User: What chemical problem does a binder face on DndE, the DNA sulfur modification protein from Actinomycetes? My starting design is a 67-residue minibinder.

Target: MSTRSTKSAKTTPLASVVPPPEMVRLGSDVRDNLTTLKRRTGIVNSNVLCRWALCRSLAEPSAPTSPPAQDTAVEIAWKVFSGAGGDLYWWLLKMHCHQLGMPLDEGTLQGQLRWHIARGASYLVGDKEMRDATSLANLVVLADAQ

Starting binder: MSGDDVLDMILAAIIRILKGYGMKPEEEEELERFAKALKSDPSLSDEEKERELLRKAEEIMERIEER

In silico complex, binder last:
Amino acid sequence: MSTRSTKSAKTTPLASVVPPPEMVRLGSDVRDNLTTLKRRTGIVNSNVLCRWALCRSLAEPSAPTSPPAQDTAVEIAWKVFSGAGGDLYWWLLKMHCHQLGMPLDEGTLQGQLRWHIARGASYLVGDKEMRDATSLANLVVLADAQ
Amino acid sequence: MSGDDVLDMILAAIIRILKGYGMKPEEEEELERFAKALKSDPSLSDEEKERELLRKAEEIMERIEER
């Protein structure tokens, strides 16, 4: 068995040359949740809220299992979505997908981006654990340090 | 929902992903200390804190790749 390739520290999502999409396209489920989030937080910037949603979902170890709405109700240029983070949000997604054994082709990655943002937005709206999610993130960090 | 809460969400995602990629406990602690310092720095905007955290994560990722 050629386990060197599967155990190589050089096997990275960056070896995938698939670039981020030019446009992040999201459905009406995300639009509705963004409207709620804007009202609750006072943050008017969809790009900020969508980055939060992505990270909220990526903090979960499992891939999303509920399909997002299939329409397009929100379109954000990648450069606007990513803001100061550049392509680092893209490699976080690629790393997550790689760790789950998913292929890193364009269709899979763009689908996963959409699915994760949708799950994250739903969690941010419906989860009274916004502060608890922050506390849980801190607890996970502390627990790993032990 | 504060800027510190956003930073904590980003940190949690980074830590989960990099641990699966080979981040050492010492590097995790380094990242946590860096994030705490960012939260305590009044001279940085929330956007600047986000940028610095992601840059630190990239630095750690590069160390992992060099191993």

Reply: It has to cover a largely helical surface where greasy side chains, such as the target's W52, L88, W91 and L92, lie among polar groups such as R51, H96 and Q99. Burying the former is generally favorable, while burying the latter without a partner is costly. The starting binder approaches mainly with helices 1 and 3. All structures and binding effects here are computed, with no experimental measurement behind them.

User: What does E50Y/E58N do to the binder?

Reply: It is expected to reduce affinity sharply, so the starting design stays as the template, the best so far. In helix 3, E50 forms a salt bridge with target R51 and a hydrogen bond to Y89; tyrosine gives up both and lies against A84, G85 and L88. N58 moves from target L88 to hydrogen-bond with W91, and the binder repositions. The lost polar pairing may matter, but neither substitution is isolated.

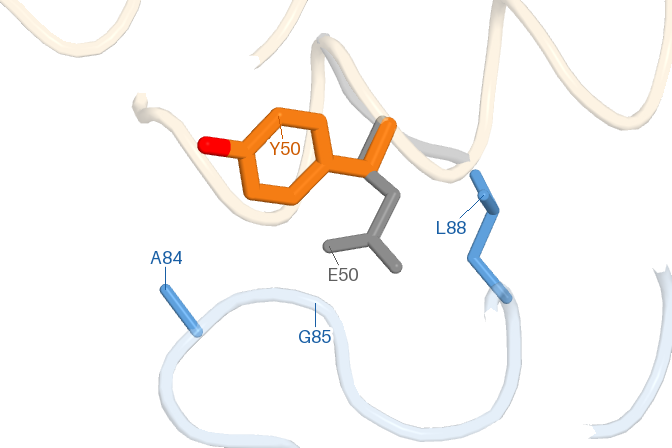
E50Y near target A84, G85 and L88, with the old binder overlaid on the new pose; old side chains are gray, new ones orange and target residues blue. Throughout, dashed lines are the polar contacts of just the one model drawn; the text counts only contacts that most of the models share.

User: And I17D, in helix 1?

Reply: This variant is much less likely to bind, by the model. I17 nestles against target L92, M95 and H96. Aspartate keeps only M95 and the backbone hydrogen bond to Q99. A short, charged group probably fits this largely nonpolar patch poorly and is costly to strip of water.

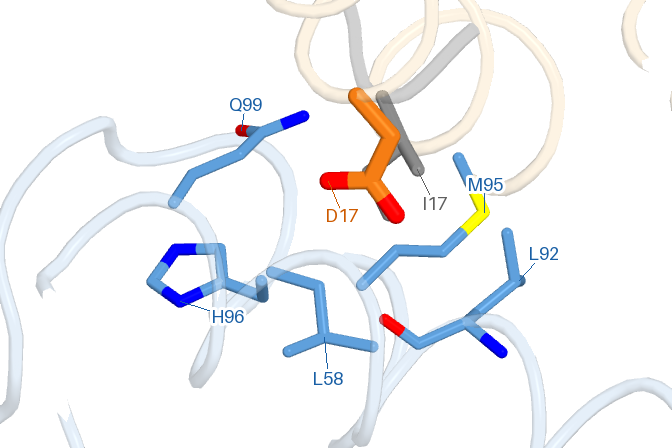
I17D with target L58, L92, M95, H96 and Q99.

User: How about D5E/L54M?

Reply: The predicted effect is negative. Binder position 5 has no lasting contact with either acid, and M54 touches target L88 and Y89 just as leucine does. The contacts leave this loss unexplained.

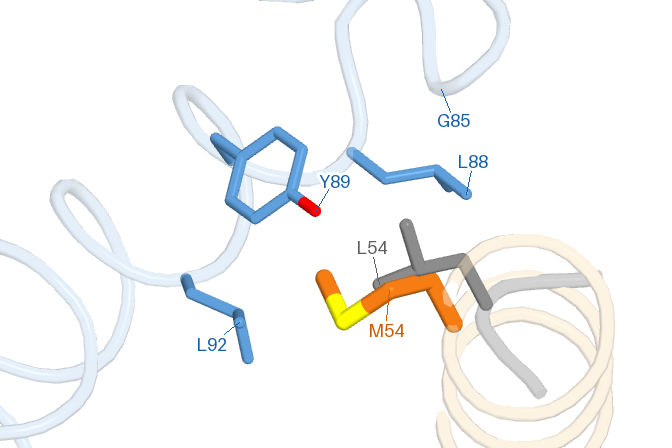
L54M with target G85, L88, Y89 and L92.

User: What about R16S/I17K?

Reply: It scores below the template. Serine keeps the binder's hydrogen bond to the backbone of target A59 but cannot reach E60 and P61 as arginine does. K17 retains isoleucine's contacts and adds hydrogen bonds to the backbone of target L58 and E60. Those bonds may not repay the shorter reach at 16 or the charge placed near a greasy patch.

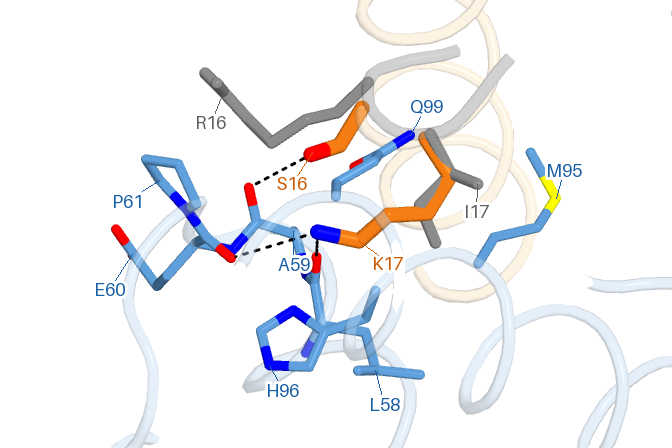
R16S/I17K with target L58, A59, E60, P61, M95, H96 and Q99.

User: What happens with V6I/E58I?

Reply: The pair is expected to enhance affinity greatly and becomes the template. In helix 1, the larger I6 keeps valine's contact with target W52 and also reaches target R51. I58 trades target L88 for W91. Elsewhere, binder D5 meets W52, and binder E47 and R51 meet target G83 and G85, respectively. Better cover for the tryptophans and removal of an acid from a nonpolar surface are plausible reasons, though the credit cannot be divided.

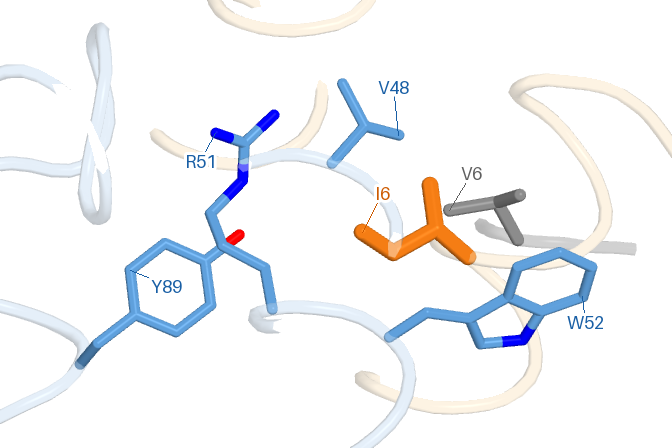
V6I with target V48, R51, W52 and Y89.

User: What does E65L do?

Reply: Predicted binding is essentially unchanged, and the template keeps E65. Near the end of helix 3, glutamate only grazes target A9 and T11, and leucine grazes T11. A greasier side chain apparently has little to bury there.

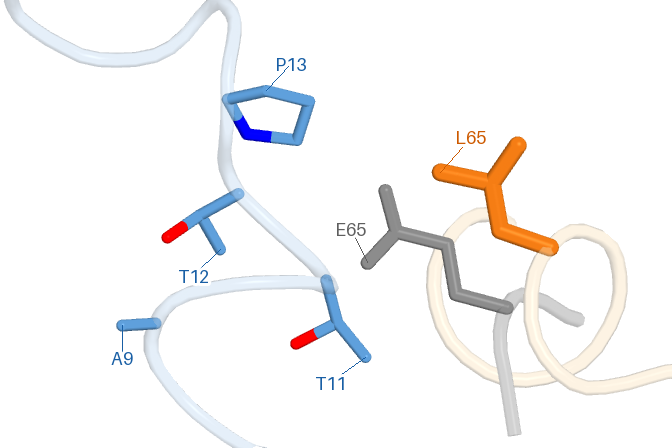
E65L with target A9, T11, T12 and P13.

User: And E47F/E65Q?

Reply: The variant scores far below the template. Binder E47, in helix 3, makes a salt bridge with target R51 and a hydrogen bond to the A84 backbone. Phenylalanine touches both residues but can form neither bond. Q65 merely brushes target P13. Since position 65 tolerates leucine, suspicion falls mainly on F47.

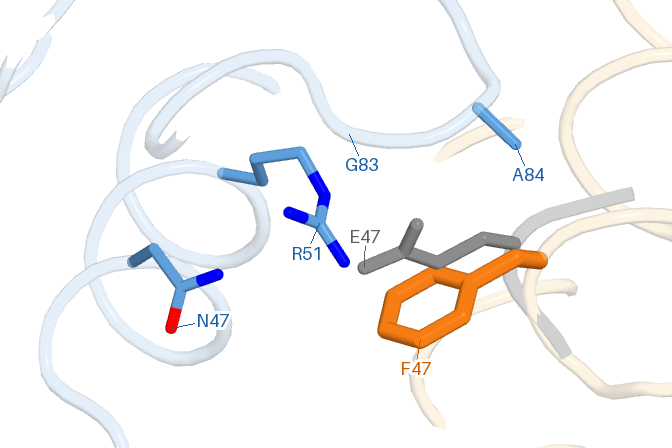
E47F with target N47, R51, G83 and A84.

User: What about M1F, at the binder's N-terminus?

Reply: The predicted effect is positive, and F1 joins the template. Methionine lies against target T41, W52 and M130; phenylalanine keeps T41 and W52 and here meets L124 in place of M130. A broad, rigid ring probably covers this mostly nonpolar patch better than a flexible chain.

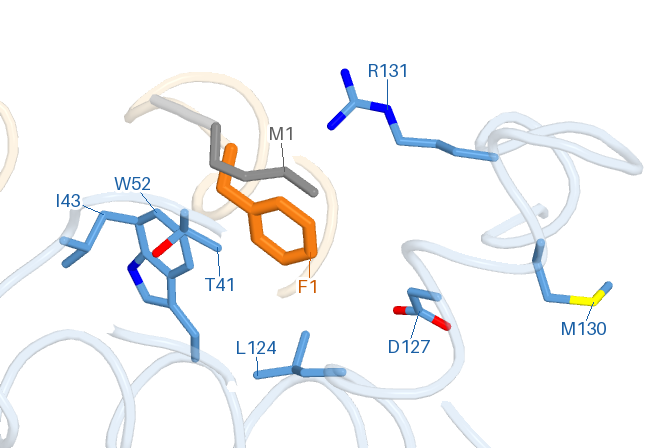
M1F with target T41, I43, W52, L124, D127, M130 and R131.

User: How does E47A fare?

Reply: By the model, it is less likely to bind. Alanine loses the salt bridge to target R51 and the hydrogen bond to the A84 backbone, leaving only a faint touch on A84. As a lone substitution, it suggests that glutamate's polar bonds contribute, which also fits the phenylalanine variant.

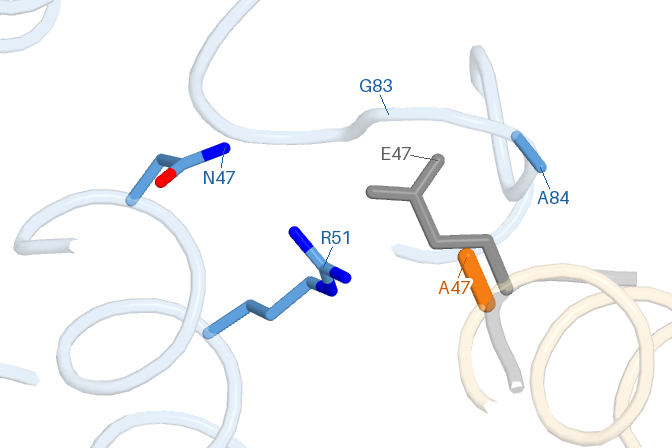
E47A with target N47, R51, G83 and A84.

User: What comes of E50Q/I58Q?

Reply: It scores above the template, and both glutamines are carried forward. Q50 replaces the salt bridge to target R51 with a hydrogen bond and keeps the bond to Y89, so a charge seems unnecessary here, perhaps because binder E47 already pairs with that arginine. Q58 touches target L88 as well as the W91 that isoleucine contacts. Either substitution could supply the gain.

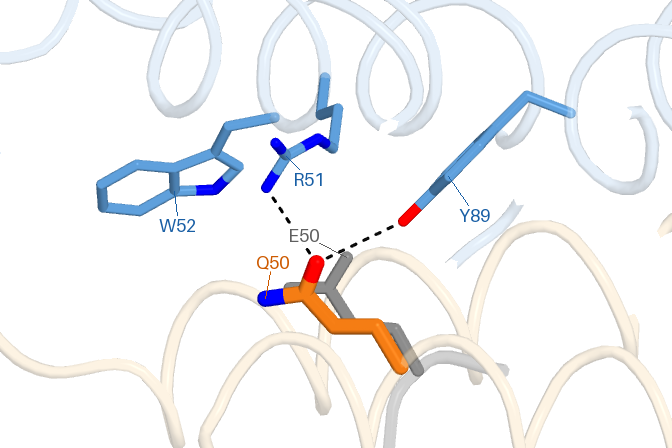
E50Q with target R51, W52 and Y89.

User: And R16Y/L54I?

Reply: The predicted effect is strongly negative, and the model cannot place the binder reliably. In the template, R16 hydrogen-bonds to the backbone of target L58, A59 and E60 and to H96 and Q99, while L54 rests against L88 and Y89. Tyrosine cannot reproduce that network, and isoleucine branches closer to the backbone than leucine. Without a dependable structure, both explanations are conjecture.

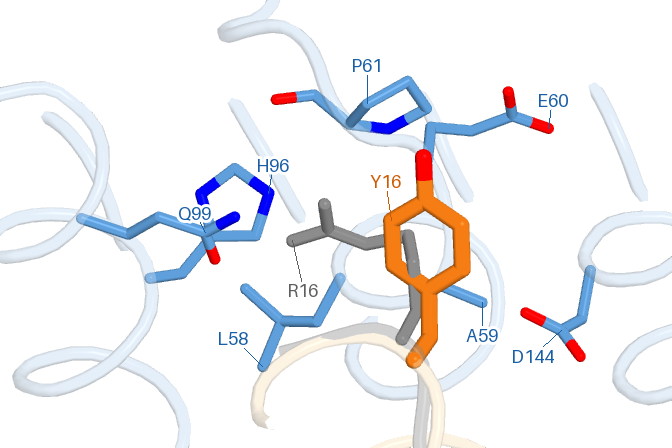
R16Y with target L58, A59, E60, P61, H96, Q99 and D144.

User: What about R51K, on the binder's own arginine?

Reply: It scores level with the template, which keeps arginine. This helix 3 residue lies against target A84 and G85, and lysine retains A84. Either long, basic side chain seems adequate beside this loop.

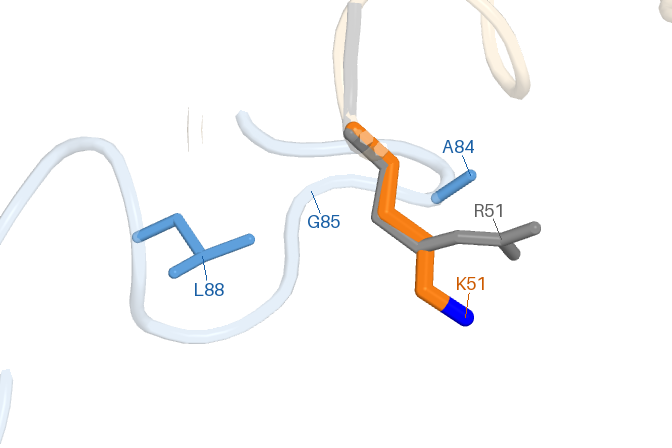
R51K with target A84, G85 and L88.

User: What does R16L/M61K do?

Reply: A large reduction in affinity is expected. Leucine keeps contact with target A59 but loses all of arginine's hydrogen bonds. In helix 3, M61 spans target W91 and M95, whereas lysine touches only W91. The binder also settles differently. Removing donors from a polar site and adding charge to a greasy one could each hurt.

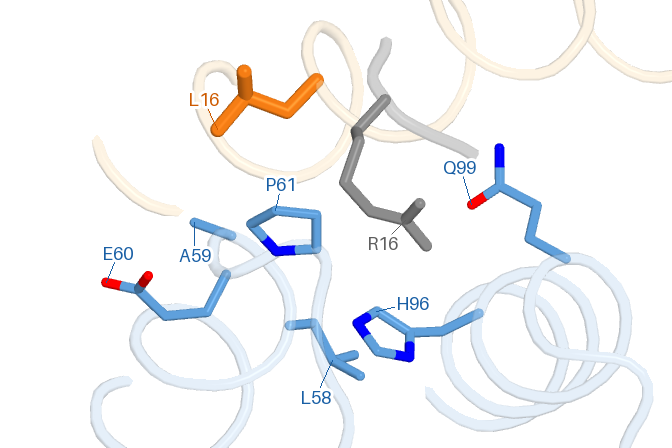
R16L with target L58, A59, E60, P61, H96 and Q99.

User: How about Q50S/L54R?

Reply: The model makes this variant far less likely to bind. Serine loses the hydrogen bonds to target R51 and Y89, probably because it is too short. R54 gains a salt bridge with target D87 and touches L88 and W91, but gives up leucine's contact with Y89. The new ion pair evidently does not offset the combined changes.

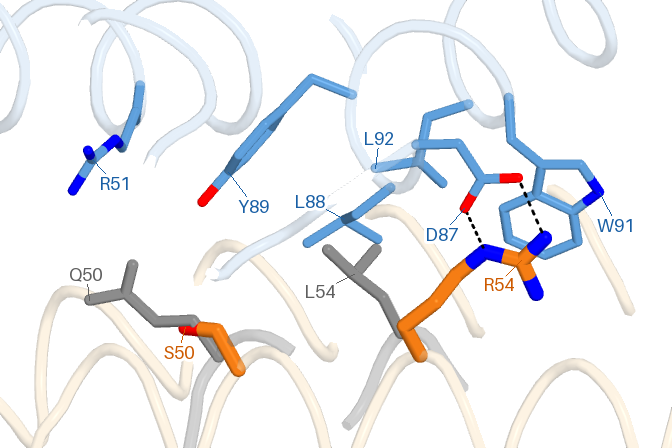
Q50S/L54R with target R51, D87, L88, Y89, W91 and L92.

User: And R67E, at the C-terminus?

Reply: The predicted effect is neutral, so R67 stays. Neither side chain makes a persistent contact with the target, which probably explains why reversing the charge matters so little.

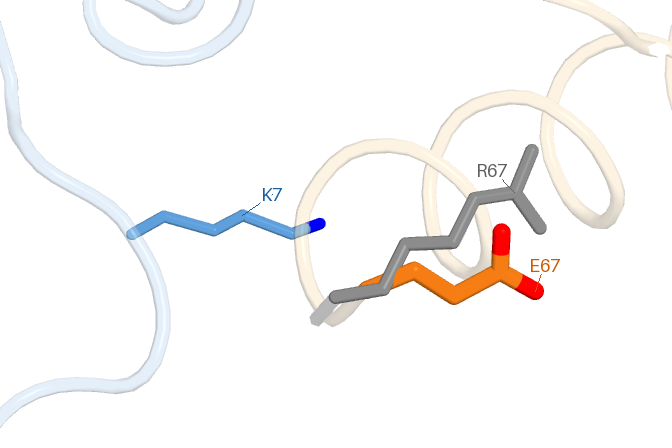
R67E with target K7.

User: What happens with F1M/Y21K?

Reply: It scores far below the template, with no trustworthy placement of the binder. The template's F1 touches target T41, W52 and M130, and returning to methionine undoes an earlier gain. Y21, in helix 1, lies against target M95 and Q99 and hydrogen-bonds to their backbone and to H98. Losing that ring and hydroxyl plausibly adds to the cost, although lysine's contacts are unknown.

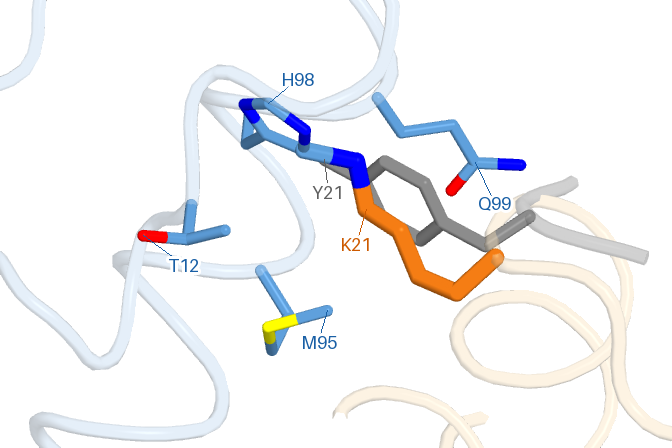
Y21K with target T12, M95, H98 and Q99.

User: What about R16I/E65M?

Reply: This pair is expected to reduce affinity severely. The binder adopts another pose altogether: I16 leaves arginine's site around target A59 for S135 and L136, and position 65 goes from skimming target T12 to lying against H98 and Q99. Isoleucine cannot supply arginine's hydrogen bonds, which may help hold the original orientation, but methionine could contribute too.

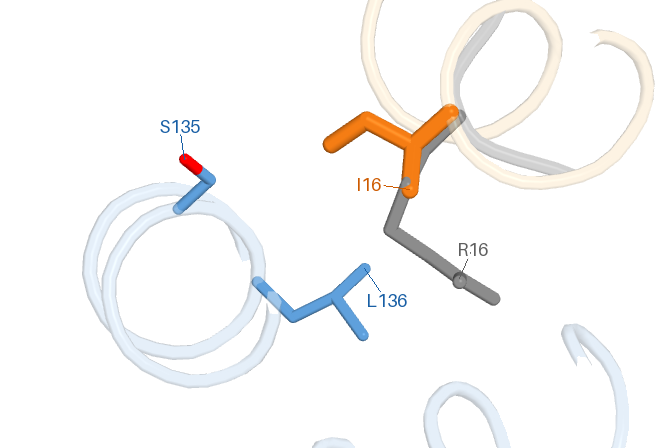
R16I near target S135 and L136, with the old binder overlaid on the new pose.

User: And A13I/Y21T?

Reply: The predicted effect is negative. I13, in helix 1, touches the same target residues as alanine: C55, L58 and A59. T21 loses tyrosine's hydrogen bonds and hardly reaches target Q99. The binder slides, and its I17 loses target L92. Crowding at 13, shortening at 21, or both could be responsible.

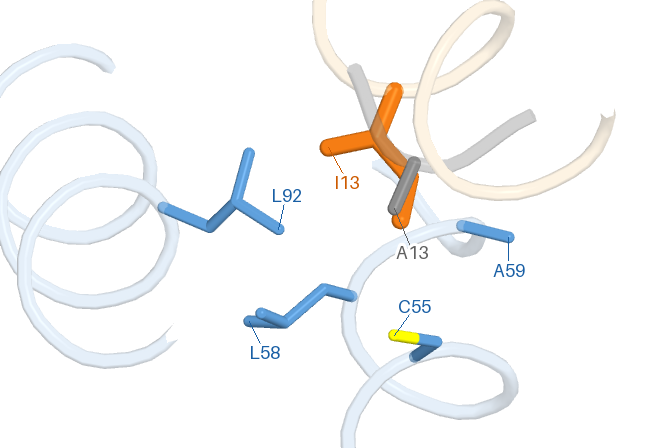
A13I with target C55, L58, A59 and L92.

User: Which design is best overall?

Reply: The one carrying M1F/V6I/E50Q/E58Q relative to the start. It scores far above the starting design, and its interface is predicted with confidence.

Final binder: FSGDDILDMILAAIIRILKGYGMKPEEEEELERFAKALKSDPSLSDEEKQRELLRKAQEIMERIEER

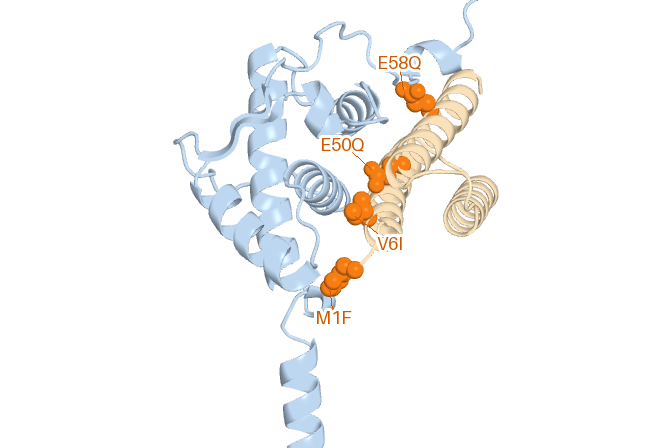
The whole final complex, with the target pale blue, the binder pale orange and side chains that differ from the start as orange spheres.

User: So what does this target want from a binder?

Reply: The predictions favor nonpolar cover for its greasy surface, edged by well-placed hydrogen bonds. Single substitutions give the clearest evidence: an aromatic ring at binder position 1 against target W52, isoleucine over aspartate at 17 against L92 and M95, and glutamate at 47 to pair with target R51.

Paired substitutions suggest the rest, less firmly. The predictions favor arginine at binder position 16 for the target backbone around A59, tyrosine at 21 beside M95 and H98, and glutamine at 50 to reach target R51 and Y89. Along the nonpolar face, they favor binder I6, a small A13, L54 and M61, with an uncharged glutamine or isoleucine at 58 against target W91. Binder M9 and I10 also line the interface near target C55 but are untested.

Binder positions 51, 65 and 67 tolerate the lone substitutions tried. The predictions argue against putting charge into the greasy contacts, and against replacing the hydrogen-bonding side chains at 16, 21, 47 and 50 with ones that cannot reach or bond to the same partners.